The target is an alkaline proteinase inhibitor/outer membrane lipoprotein Omp19 domain-containing protein from Moraxellaceae.

Target sequence: MWKQVAALASGLLMSSIVTAADPKIESSKASLYVGKWVMACGTLAEINHLPNRHYMNFDKKYPNQSLTALVWNKDYRWFENRYGKIDNYVGYRFCVSGAIAATQNRLQINVTNPQFIRLMAD

Starting minibinder: SEEARERREFTKRLMRRLIEGITEFKAKNKALRAAVGVSEPAVSDEEIRDVLSRSRAALANDETPDAELEALAEELLALGKRLLAEEEALRAQ

This is the structural model for those sequences.
Amino acid sequence: MWKQVAALASGLLMSSIVTAADPKIESSKASLYVGKWVMACGTLAEINHLPNRHYMNFDKKYPNQSLTALVWNKDYRWFENRYGKIDNYVGYRFCVSGAIAATQNRLQINVTNPQFIRLMAD
Amino acid sequence: SEEARERREFTKRLMRRLIEGITEFKAKNKALRAAVGVSEPAVSDEEIRDVLSRSRAALANDETPDAELEALAEELLALGKRLLAEEEALRAQ
């Protein structure tokens, strides 16, 4: 029995376990996942625009939103250049991926890549 | 102050959401334990009941100090993390 064959098989199984997908959660459950990297999905209720950043509030409008996604202007513009103005999709379901933090009196994900924002068909 | 009042209201909203979620986690983990043949919960029902009871009482009392609310919110967060870790362990079986 060859040591290399056994090591490769074990390595593949270990890699699969380590790369399991991030938990997909409803944005209304964000409080349960503080400190965890998730994909949070819910209804986009409003967007607050600032010169250098955009706050996407899920489920309800400020201050009652379940979760806020902070998106820096570069990433926000990248998304809009590909998919059109995001304001037109208020009321639609979005998913955002990132670590949930409790900060500045809200639950927040700081979006670090525009690929972590998804408009959902359903 | 305005800042203190806003922080107090956020803490209360967070606590209410955590109480709901912990109640759901407790029921979910009980079903998961039954499905995989584990009898012993990672967090006792008595500990969950104690934290939830004290949290509900603190929310019902308009005079509860901010420091007490924040301490209970931290207890609720820690409890939620333990229940989430239990769920992950049960699903890995």

Every structure and binding effect described here is a computed prediction, and none has been measured.

In the first round, R7Q leaves the binder's predicted hold on the target about as it was. R7, in the binder's first helix, only grazes target N105, while the shorter, neutral glutamine packs against it. The closer contact brings no clear benefit, so the starting design remains the parent sequence, the best design so far and the one that receives the next swap.

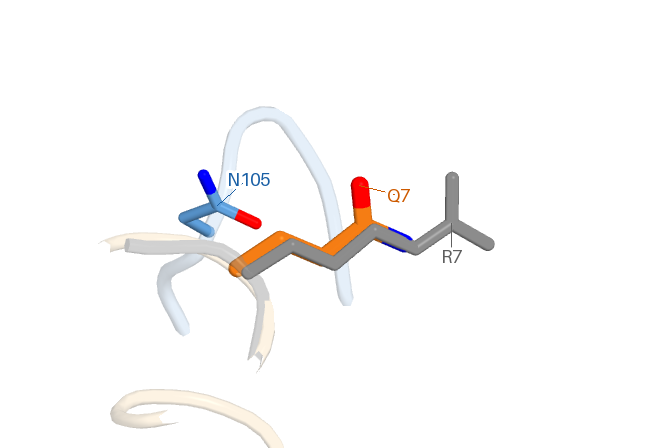
R7Q beside target N105, with the old side chain in gray, the new one in orange and target residues in blue. Each close-up shows one of several predicted models, with close polar atoms joined by dashes; the discussion ignores those that don't recur across predictions.

When R17F is introduced, predicted binding is greatly weakened. R17, also in helix 1, hydrogen-bonds to the backbone of target N64 and Q65, and with phenylalanine the binder has no reliable pose. Arginine can donate hydrogen bonds to backbone carbonyls in a loop and an aromatic ring cannot, which probably explains the loss. R17 stays.

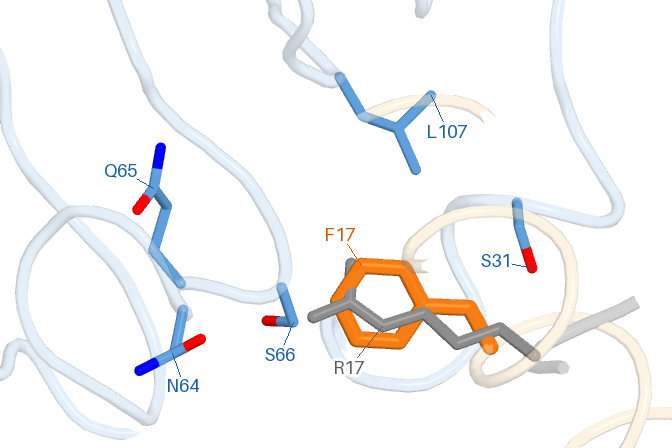
R17F with target S31, N64, Q65, S66 and L107.

For A27E, the computed verdict is an improved binder. Neither alanine nor glutamate at this helix 1 position makes steady contact with the target, so contacts do not explain the gain. An indirect effect of the added negative charge is possible but untested. A27E becomes part of the parent sequence.

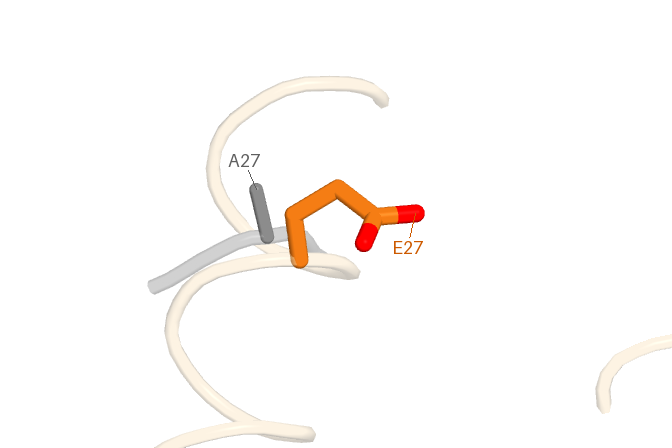
A27E, with no target residue near enough to be drawn.

Applied to this new parent, L77F is predicted to be highly detrimental. Binder L77, in helix 3, packs against target V34, but the phenylalanine variant cannot be placed on the target with confidence. Both side chains are hydrophobic, so the likely problem is shape: a broad, rigid ring may not fit where branched leucine does. The swap is dropped.

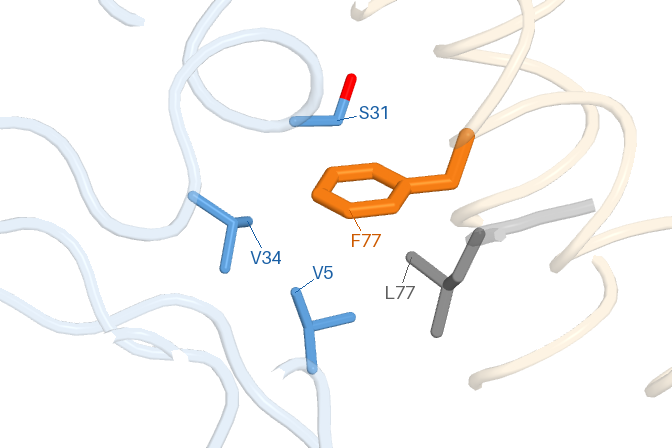
L77F with target V5, S31 and V34.

In predicted binding, E24I falls far below the parent sequence. E24, in helix 1, forms a salt bridge with K29 in a target loop. Isoleucine offers that lysine no countercharge, and no dependable pose emerges. The charge pair seems to be an important anchor, and E24 is kept.

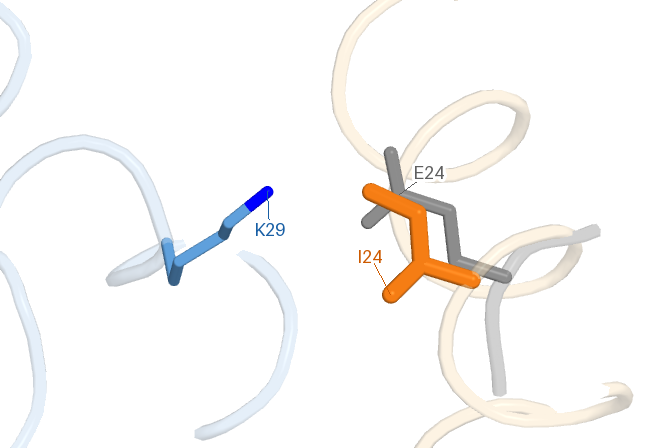
E24I beside target K29.

L14A leaves the modelled hold on the target much looser. Binder L14 reaches from helix 1 to pack against target S31 and L107, and with alanine the binder's placement becomes uncertain. A lone methyl group probably cannot span those two residues, leaving a gap in the nonpolar packing. The parent keeps its leucine.

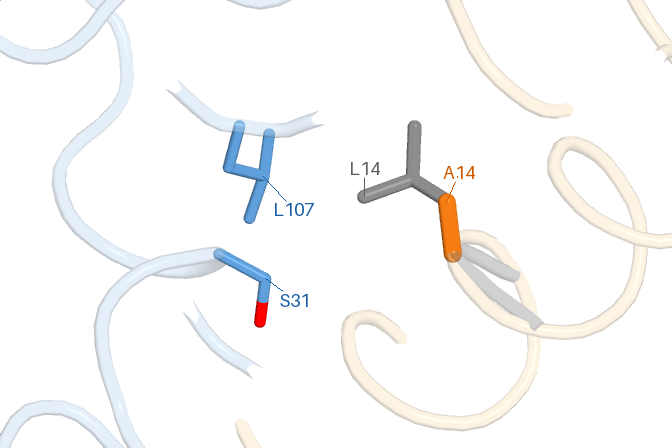
L14A, laid onto the earlier design's pose, with target S31 and L107.

With L18Y in the parent sequence, binding is expected to weaken sharply. Binder L18, one helical turn beyond L14, packs against S31 and L32 in a short target helix. The tyrosine variant yields no trustworthy complex. Its ring and hydroxyl may be too bulky or too polar for this spot, and the swap is set aside.

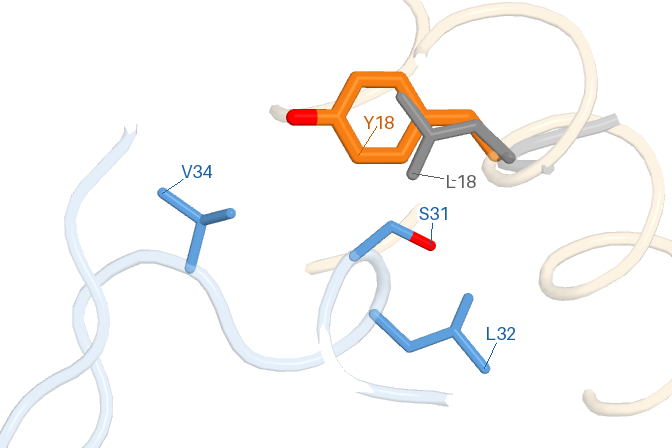
L18Y, laid onto the earlier design's pose, with target S31, L32 and V34.

The prediction for E24D is an impaired binder. Aspartate still forms the salt bridge with target K29, but it is one methylene shorter than glutamate and may reach the lysine with poorer geometry. Together with the larger loss for isoleucine, this suggests that both charge and reach matter here. Glutamate stays.

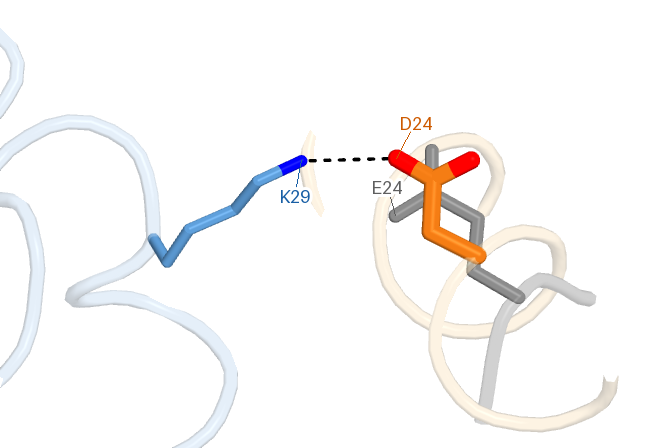
E24D beside target K29.

L84A is predicted to be very damaging to binding. L84, in the binder's third helix, packs against target Y33 and K36, whereas the alanine variant has no well-defined position on the target. Leucine can cover both an aromatic ring and the hydrocarbon stem of a lysine, and trimming it probably sacrifices that buried surface. L84 is retained.

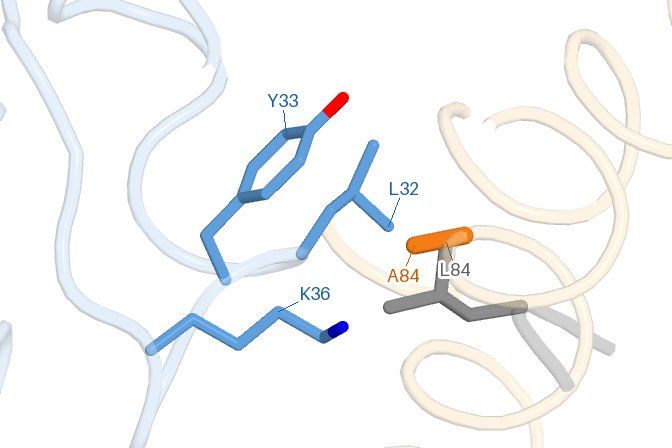
L84A with target L32, Y33 and K36.

The computation puts L18Q far below the parent sequence. Leucine's packing against target S31 and L32 again gives way to an uncertain pose. Glutamine is close to leucine in size, so bulk alone is unlikely to explain both losses at this position. The site appears to favor a side chain that is both nonpolar and compact, and L18 remains.

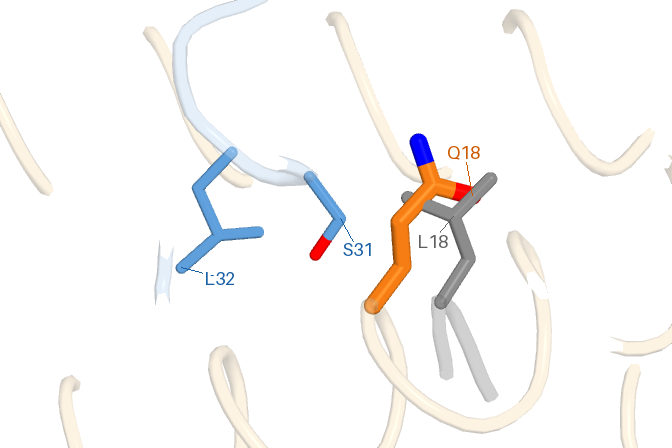
L18Q with target S31 and L32.

E88D loosens the binder's predicted grip. Binder E88, one turn beyond L84 in helix 3, forms a salt bridge with K36 on a target strand, and aspartate keeps that bridge. As at position 24, the shorter acid may pair less comfortably: a contact can persist without contributing as much. The swap is not carried forward.

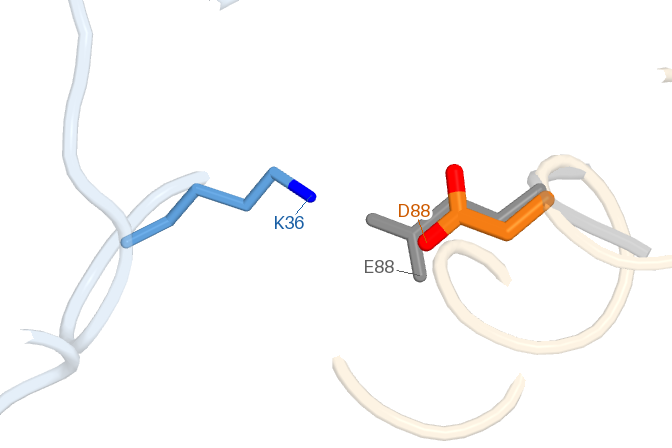
E88D beside target K36, with the old binder laid onto the new pose.

When F10M is introduced, modelled binding is severely weakened. F10, in helix 1, packs against target N105 and R106, and with methionine no convincing docked arrangement appears. A flat, rigid ring can lie against such side chains over a broad area, which a thin, flexible methionine probably cannot match. The parent keeps F10.

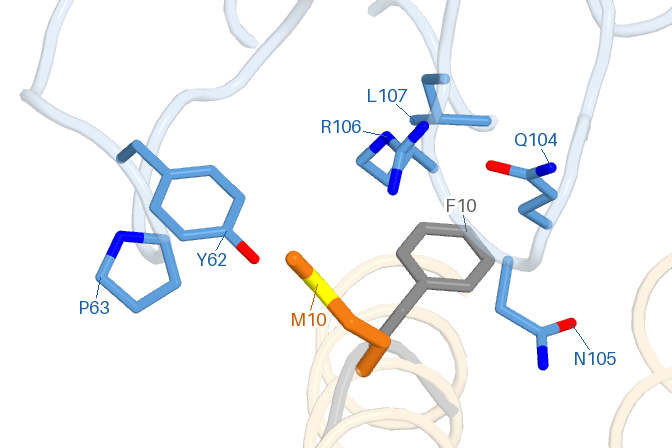
F10M with target Y62, P63, Q104, N105, R106 and L107.

The computed verdict on E6M is a badly impaired binder. E6, early in helix 1, only brushes target N105, and methionine makes similarly faint contact with N105 and Y62. These contacts do not account for so large a loss, although removing a charge might affect the helix or longer-range electrostatics. E6 stays.

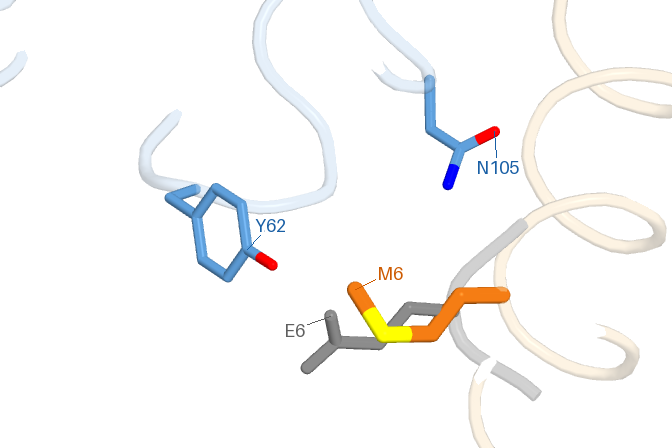
E6M with target Y62 and N105.

K81Y is predicted to be detrimental to binding. Binder K81, between L77 and L84 in helix 3, has only glancing contact with target V34, while tyrosine packs against target K36. The new contact may come at a price, since the ring could disturb a lysine that the parent already engages through L84 and E88. The swap is discarded.

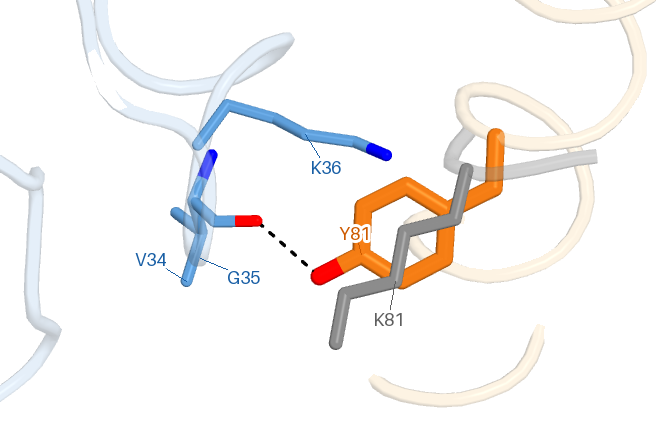
K81Y with target V34, G35 and K36.

L77M comes out below the parent sequence in predicted binding. Methionine packs against target V34, as leucine does, and costs less than phenylalanine did. A flexible chain can perhaps adapt where a ring cannot, while still filling the space less snugly than branched leucine. L77 is kept.

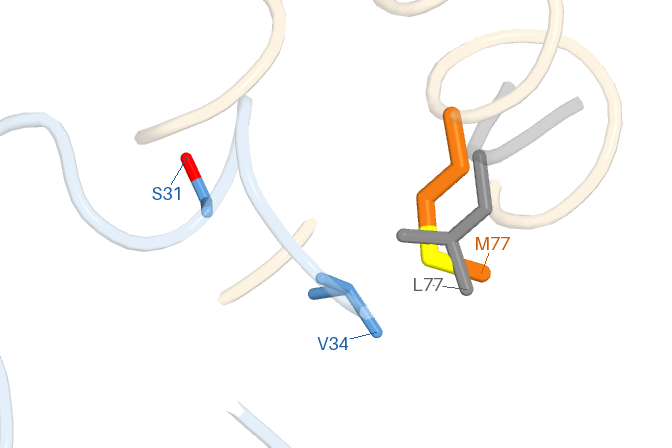
L77M with target S31 and V34.

F25L makes the predicted hold on the target much tighter. Binder F25, in helix 1, packed against target L32 in the starting design but only skims it in the parent sequence. Leucine makes no steady target contact, yet binder L84 now gains packing against L32. Removing the ring may let helix 3 settle more closely on the target, which would make the benefit indirect. F25L is carried forward.

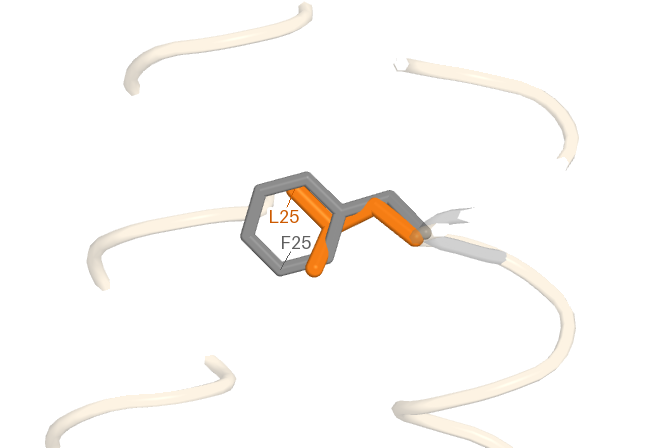
F25L, with the old binder laid onto the new pose and no target residue near enough to be drawn.

The best design overall carries A27E and F25L. It is predicted to bind far better than the starting design, and its interface is modelled with confidence.

Final minibinder: SEEARERREFTKRLMRRLIEGITELKEKNKALRAAVGVSEPAVSDEEIRDVLSRSRAALANDETPDAELEALAEELLALGKRLLAEEEALRAQ

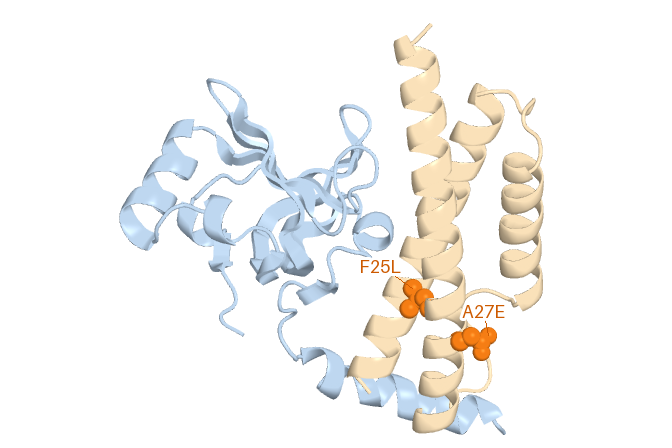
The whole final complex, with the target in pale blue, the binder in pale orange and the changed side chains, L25 and E27, as orange spheres.

For this target, the predictions favor a row of leucines from two binder helices against the stretch from S31 to K36. From helix 1, L14 meets target S31 and L107, and L18 meets S31 and L32. From helix 3, L77 meets V34, and L84 meets L32, Y33 and K36. Beside them, the aromatic ring of binder F10 is preferred against target N105 and R106.

The favored polar anchors are long side chains: binder R17 for the backbone of target N64 and Q65, and binder E24 for target K29. Binder R13 packs on target P63 and hydrogen-bonds to its backbone, though no swap tests it. Glutamate is also preferred to aspartate at binder position 88, although its salt bridge with K36 is not among the final model's contacts.

The predictions argue against alanine at binder positions 14 and 84, tyrosine or glutamine at 18, phenylalanine or methionine at 77, and tyrosine at 81. They also disfavor methionine at 6 or 10, losing the hydrogen-bond donors at 17, and shortening or removing the acid at 24. Both predicted gains, leucine at 25 and glutamate at 27, come from residues with no steady target contact, so the computed results favor preserving the anchors and adjusting the positions around them.